The target is an AP complex mu/sigma subunit domain-containing protein from Panpulmonata.

Target sequence: MVLLFMITSSQNGLPYTLFFKYFHNDCKLETDSESDDDFRKKRKEKMKRVEEMLYSIYQFSITTNPRNAEADIQMLNGDVPVPELNMGHFKLYKNDPFDQDMHVIWTSVCGVILSFVCYSHENRIQAQSVLCLLVRQLFQRNILQPLEILAKPDKVYLLVTKFVPDGIIVFMNNRLIRQLERESDALFKAGTN

Starting binder: NFDIEEIIEKNFKRIKKLLEKGNYSWALIAADTLMDLYGDDEYAKEYLEELMEELEEAIEEEQ

Computed backbone of the complex, before any changes:
């Protein structure tokens, strides 16, 4: 199960989160919040702590194993629904920043980082595959660019909730992927009409 | 690198168009997401609160 999804830009040597969504709330955060504004601020603060750690690990990854952007784009243009992209994972320990141990799963392309903050029992291989699938889904719809993500938060939200309903990660075979693509296209068409 | 004022202005225009077409669910999602991202910025917060009120009024009138 996924707690938090993030899309983060790595431009200019500073991280900038373009989009985030909590699927659930940290029990301590919900108890300690006094208002809706206070709740939003605390969620953003915890997300910012994850962003900091994610960016540090990402920078180490690209320094030790640089990527060819053209090769990654060619892979996204290919037939394979779940591309092999730059990827990694790391652990979050209790109270830094959530009320329990968590795992961060991430993937990146062209300086854009997608990540899940997962509960400890989540299948990390399946979560990684779903992240890579989401990258391709955003790319195919011309949304996988920082300015497009910022301009279309509703489209990002609906696509993510379609492929990760209530934070649930499931096995994605080609039949299920095509079904979710058709349903997503129908939703986008209905929303723009 | 990202100009918050420009981001808010572009999204405000887009959300207003969604509202004019009766796409309230999409408009509300976009506004709520922007509030999560920029609700701590005083310029953005003022615009987004006004937009959320307009959306709530439009939804009530349709129901």
């Amino acid at each position: 199960m996924v707690l938090l999804f993030m899309i983060t830009s790595s431009q200019n040597g500073l991280p900038y989160t373009l989009f985030f969504k909590y699927f659930h709330n940290d029990c301590k955060l919900e108890t300690d919040s006094e208002s809706d504004d206070d709740f939003r601020k605390k969620r953003k603060e915890k997300m910012k702590r994850v962003e900091e750690m994610l960016y540090s690990i990402y920078q180490f990854s690209i320094t030790t194993n640089p990527r060819n952007a053209e090769a990654d784009i060619q892979m996204l243009n290919g037939d394979v629904p779940v591309p092999e992209l730059n990827m990694g994972h790391f652990k979050l320990y209790k109270n830094d920043p959530f009320d329990q141990d968590m795992h961060v799963i991430w993937t990146s392309v062209c300086g854009v980082i997608l990540s899940f903050v997962c509960y400890s029992h989540e299948n990390r291989i399946q979560a990684q595959s779903v992240l890579c699938l989401l990258v391709r889904q955003l790319f195919q719809r011309n949304i996988l660019q920082p300015l497009e993500i910022l301009a279309k938060p509703d489209k990002v939200y609906l696509l993510v909730t379609k492929f990760v309903p209530d934070g649930i990660i499931v096995f994605m075979n080609n039949r299920l992927i095509r079904q979710l693509e058709r349903e997503s296209d129908a939703l986008f068409k209905a929303g723009t009409n | 690198n990202f100009d918050i004022e420009e981001i808010i202005e572009k999204n405000f225009k887009r959300i207003k168009k969604l509202l004019e077409k009766g796409n309230y669910s999409w408009a509300l999602i976009a506004a709520d997401t922007l509030m999560d991202l920029y609700g701590d910025d005083e310029y953005a917060k003022e615009y987004l609160e006004e937009l959320m009120e307009e959306l709530e009024e439009a939804i009530e009138e349709e129901q």

All the structures and binding effects described here are computed, not measured.

The first variant, I29L/T33V, is a better predicted binder than the start. Both changes sit in the binder's second helix. L29 keeps only the target's Y157 from its earlier contacts, while V33 gives up the target's F19 and settles against P153, D154 and Y157. Replacing threonine's hydroxyl with a methyl plausibly suits the proline and tyrosine rings, though either change could be responsible. This variant becomes the reference.

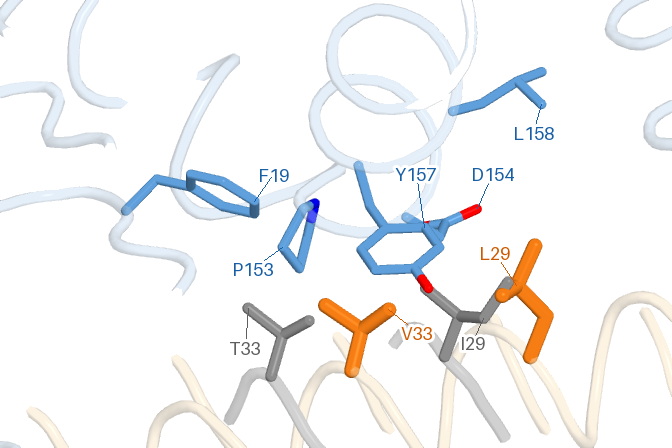
T33V and I29L near the target's P153, D154 and Y157, with old side chains in gray, new ones in orange and target residues in blue. Each close-up shows one of several predicted models, with close polar atoms joined by dashes; the text goes by what most predictions agree on, which may be fewer bonds.

With I4E/K10H/K17R/E62Q, predicted affinity increases. H10 rests on the target's A151, as the lysine did, and E4 comes just within reach of the target's Y16 and K44. R17 and Q62 make no lasting contact. Glutamate may suit the nearby lysine, but the contacts hardly explain the gain. All four changes are carried into the new reference.

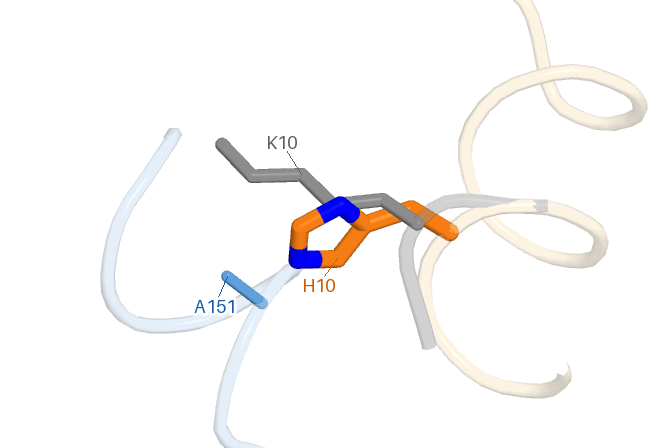
K10H beside the target's A151.

F2S/N11W/M35E/E42Y is a far poorer predicted binder, and it cannot be placed reliably on the target. In the reference, F2 nestles among the target's Y16, L18, P146, L147 and L150, and N11 hydrogen-bonds to the backbone of L150. Serine is probably too small and polar for the first role, and tryptophan may be too bulky for the second.

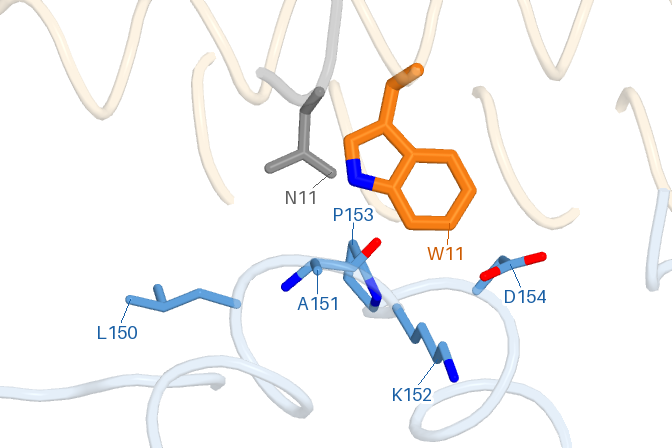
N11W by the target's L150, A151 and P153.

Predicted affinity decreases sharply for L37V/D40E, which also has no dependable bound structure. The binder's L37 normally lies against the target's F19, F20 and P153, and its D40 forms a salt bridge with the target's K44. Both changes look mild, but valine has less reach and glutamate carries its charge farther out, so either might spoil a close fit.

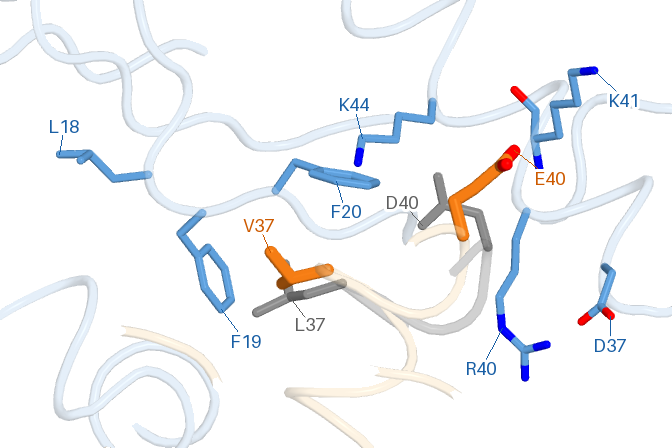
D40E and L37V near the target's F19, F20, R40 and K44.

I7L/G39E makes a much poorer predicted binder. L7 still meets the target's L150, and E39 gains a salt bridge to the target's R40. However, the binder's M35 and L37 lose their backbone hydrogen bonds to R40 and K44. Glycine may allow a loop shape that a new charge pair cannot compensate for losing.

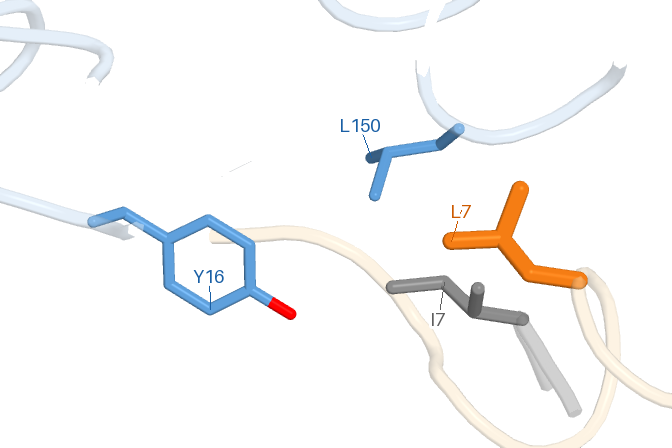
I7L next to the target's Y16 and L150.

For L18A/Y38F, predicted affinity decreases. Both binder residues only graze the target in the reference, and afterward A18 has no steady contact while F38 skims the target's Y16. The binder's W26 also parts from the target's L187 and F188, perhaps because the larger leucine helped support that end of the binder.

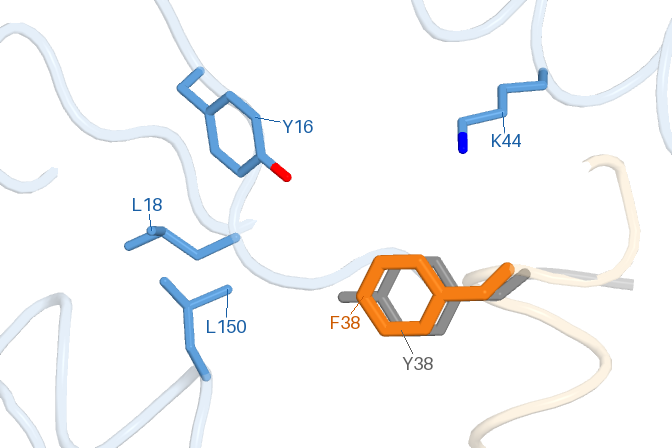
Y38F near the target's Y16, L18, K44 and L150.

N23E/D41N leaves predicted affinity about the same, so the reference stays. N23 hydrogen-bonds to the backbone of the target's A190 and G191, whereas E23 merely brushes A190 and N193. Position 41 has no steady contact in either form. Those hydrogen bonds appear to be dispensable.

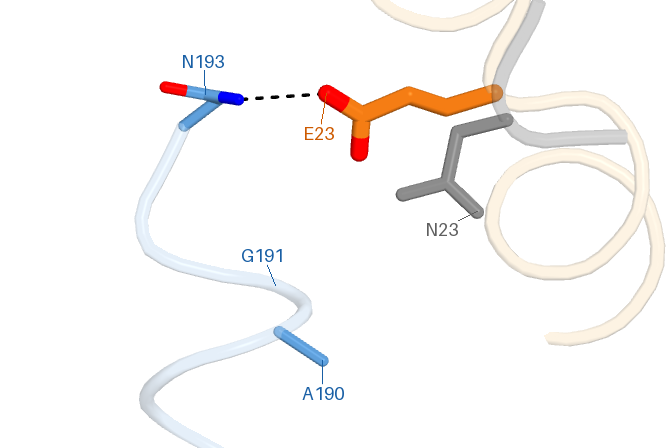
N23E beside the target's A190, G191 and N193.

L29V/A30G is a poorer predicted binder. V29 keeps the target's Y157 but no longer reaches L158, and G30 retains little of alanine's contact with the target's D154. Both changes remove nonpolar surface from the second helix, and glycine may also make that helix less stable.

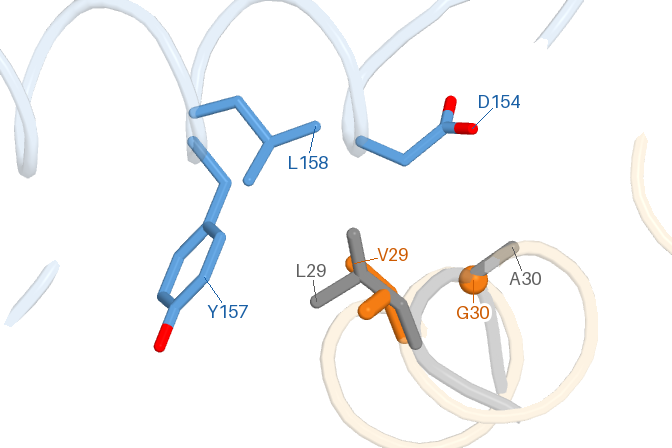
L29V and A30G facing the target's D154, Y157 and L158.

Predicted affinity is essentially unchanged with H10Y/D40Y, which is not kept. Y10 lies on the target's A151 just as histidine does. Y40 stays against the target's R40, K41 and K44, with a hydrogen bond to K44 in place of the salt bridge. A negative charge therefore seems optional here, although the change at position 10 could mask a cost.

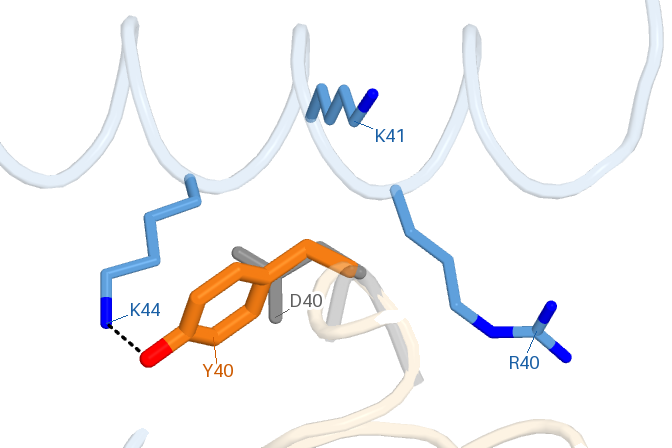
D40Y among the target's R40, K41 and K44.

L29N/D36N brings a large decrease in predicted affinity. Where leucine covers the target's Y157 and L158, N29 makes only glancing contact with D154 and Y157. N36 adds a hydrogen bond to the backbone of the target's F20. The likeliest cost is a polar amide facing a greasy patch, but the change at position 36 may contribute too.

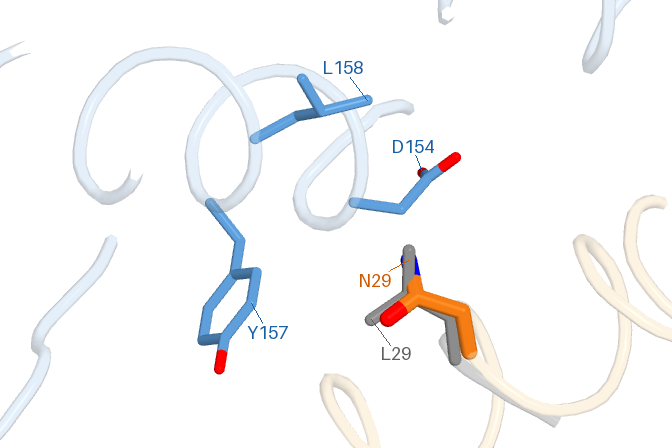
L29N by the target's D154, Y157 and L158.

N11F/D36W is a far poorer predicted binder, with no trustworthy placement on the target. Phenylalanine cannot supply N11's side-chain hydrogen bonding near the target's L150, and tryptophan puts a large ring where D36 lightly meets the target's F20 and R40. Crowding at either site is plausible.

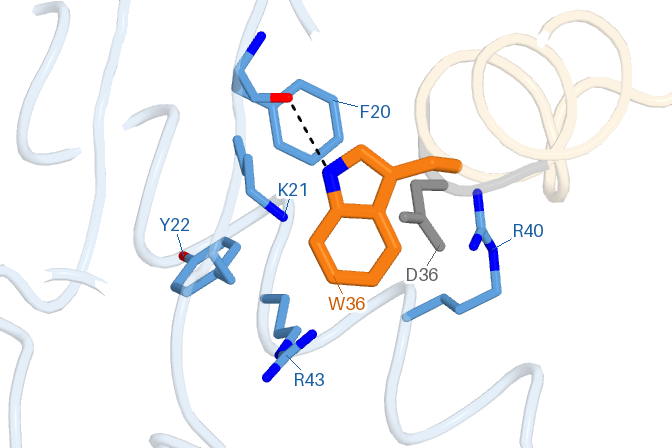
D36W near the target's F20, R40 and R43.

With E4M/D36L, predicted affinity decreases. M4 still skirts the target's Y16 but not K44, and L36 sits loosely by the target's F20, R40 and Y157. Each change removes a negative charge near a basic residue and gains little packing in return, which may account for the loss.

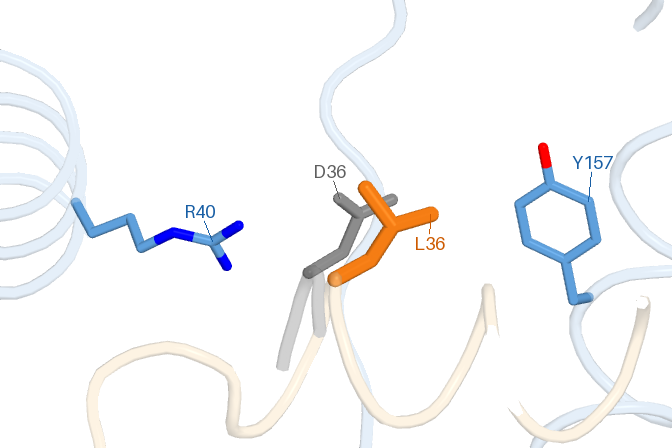
D36L with the target's R40 and Y157.

N1Q/F2L/I7K/H10E is a poorer predicted binder. Q1 lets go of the target's N12, L2 holds none of phenylalanine's contacts, and E10 leaves the target's A151. Of the four, only K7 stays engaged, against the target's L150. Losing the aromatic anchor is a likely cause, though it is not tested alone.

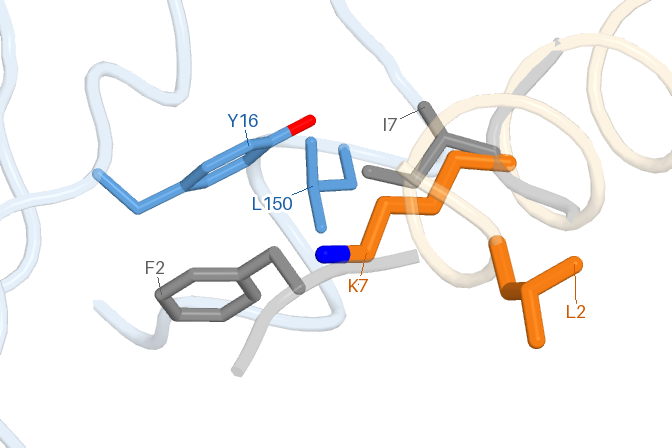
F2L and I7K near the target's Y16 and L150, with the old binder laid onto the new pose.

W26L/K45R is about level with the reference in predicted affinity and is not adopted. W26 hydrogen-bonds to the target's D154 and spreads across L158, L187, F188, A190 and G191, while L26 keeps only G191. R45 preserves the salt bridge to the target's D37, and the binder's D36 gains one to the target's R40. Either those charge pairs compensate, or tryptophan contributes less than its footprint suggests.

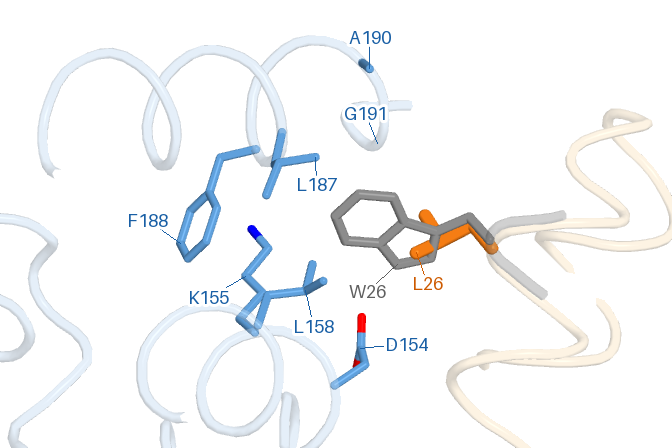
W26L beside the target's D154, L158, L187, F188 and G191.

Predicted affinity decreases steeply for L34Q/G39R, and its position on the target is uncertain. In the reference, L34 just reaches the target's P153, and G39 lies near the target's D37 and R40. Arginine could repel R40, but glutamate here also accompanied a large loss, so the missing glycine is the simpler shared explanation. Polar Q34 may add to the problem.

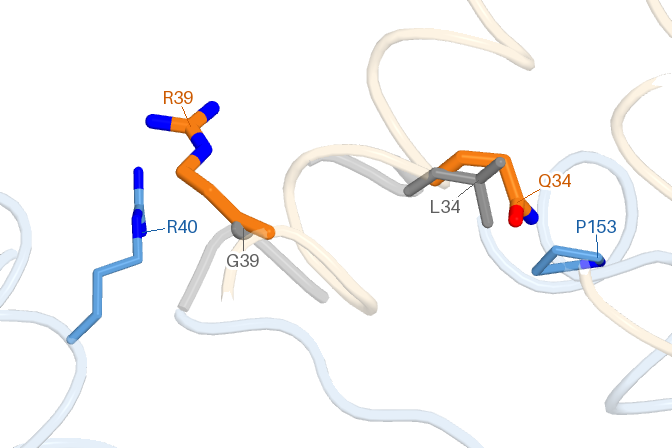
G39R and L34Q near the target's R40 and P153.

A30L/L34A is a better predicted binder. Alanine at position 30 touches only the target's D154, while leucine extends to P153 as well. A34 withdraws from the target, and the binder's R14 gains a hydrogen bond to the backbone of the target's A151. The changes are about a helical turn apart, so the smaller residue may make room for the larger. The pair becomes part of the reference.

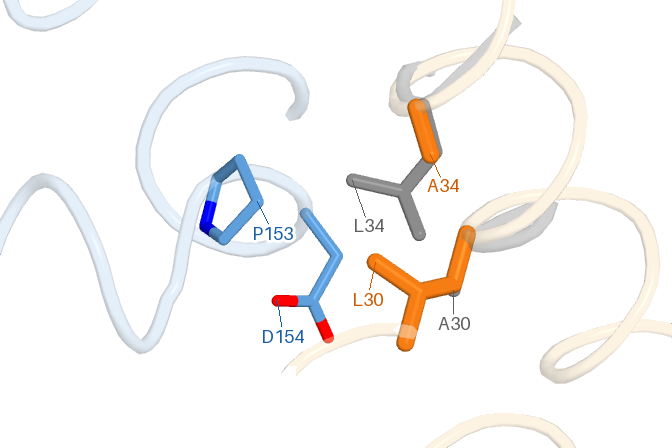
A30L and L34A by the target's P153 and D154.

Against this new reference, predicted affinity decreases for F2H/M35D. H2 makes no lasting contact with the hydrophobic patch that holds phenylalanine, suggesting that a smaller, more polar ring is a poor substitute. D35 keeps the backbone hydrogen bond to the target's R40 and adds a salt bridge to it, while the binder's E4 loses one to the target's K44.

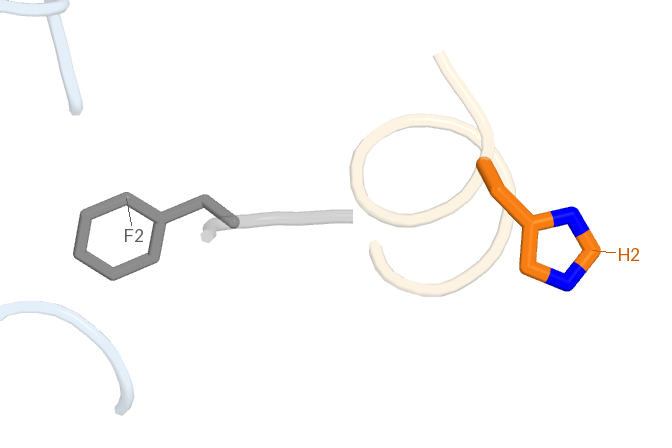
F2H, with the old binder laid onto the new pose and no target residue close enough to draw.

F2I/R14A is a much poorer predicted binder, and it docks differently. I2 now meets the target's F171, and A14 lies loosely by the target's I168 and V170. Gone are F2's hydrophobic contacts and R14's links to the target's A151 and D154, which together probably help hold the binder in its usual place.

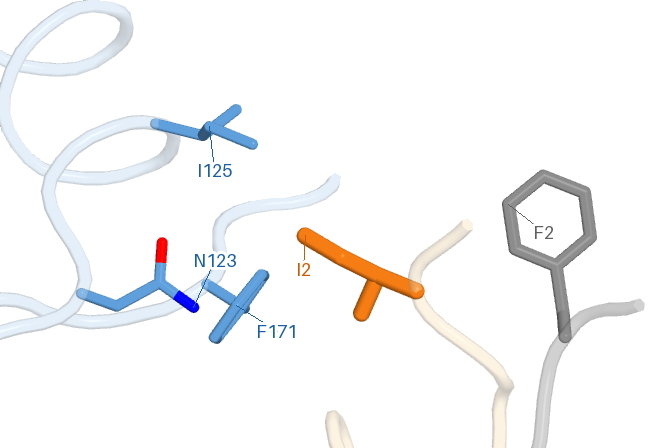
F2I near the target's N123, I125 and F171, with the old binder laid onto the new pose.

The best design overall carries I4E/K10H/K17R/I29L/A30L/T33V/L34A/E62Q. It is a far better predicted binder than the start, and its interface is modelled with confidence.

Final binder: NFDEEEIIEHNFKRIKRLLEKGNYSWALLLADVAMDLYGDDEYAKEYLEELMEELEEAIEEQQ

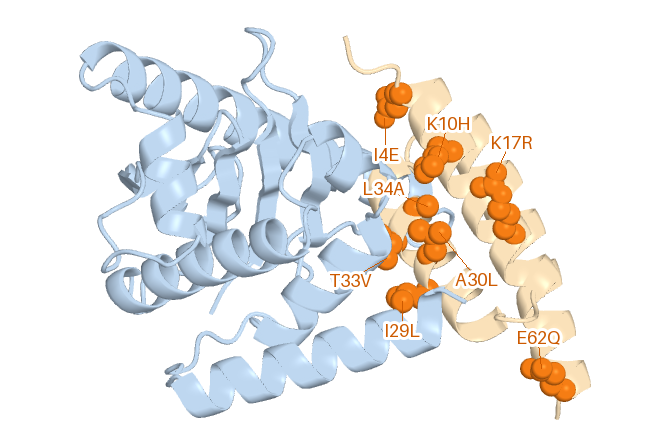
The final complex, with the target in pale blue, the binder in pale orange and the side chains that differ from the start as orange spheres.

For this target, the predictions favor a binder built around nonpolar contacts, though every variant combines changes and so single-position preferences remain inferences. Binder position 2 appears to need phenylalanine against the target's Y16, L18, P146, L147 and L150. On the second helix, L29, L30 and V33 cover the target's P153, D154, Y157 and L158, with a small A34 alongside, and L37 reaches the target's F19 and F20.

Around these, the predictions favor complementary polar groups: the binder's R14 for the target's D154, a basic residue at binder position 45 for the target's D37, and acidic E4 and D36 near the target's K44 and R40. A compact N11 and a glycine at 39 are worth keeping, while positions 23, 26 and 41 look more forgiving. The things to avoid are replacing F2, putting large rings at 11 or 36, shrinking 29, 30 or 37, making 29 polar, and assuming that an extra salt bridge will make up for lost fit.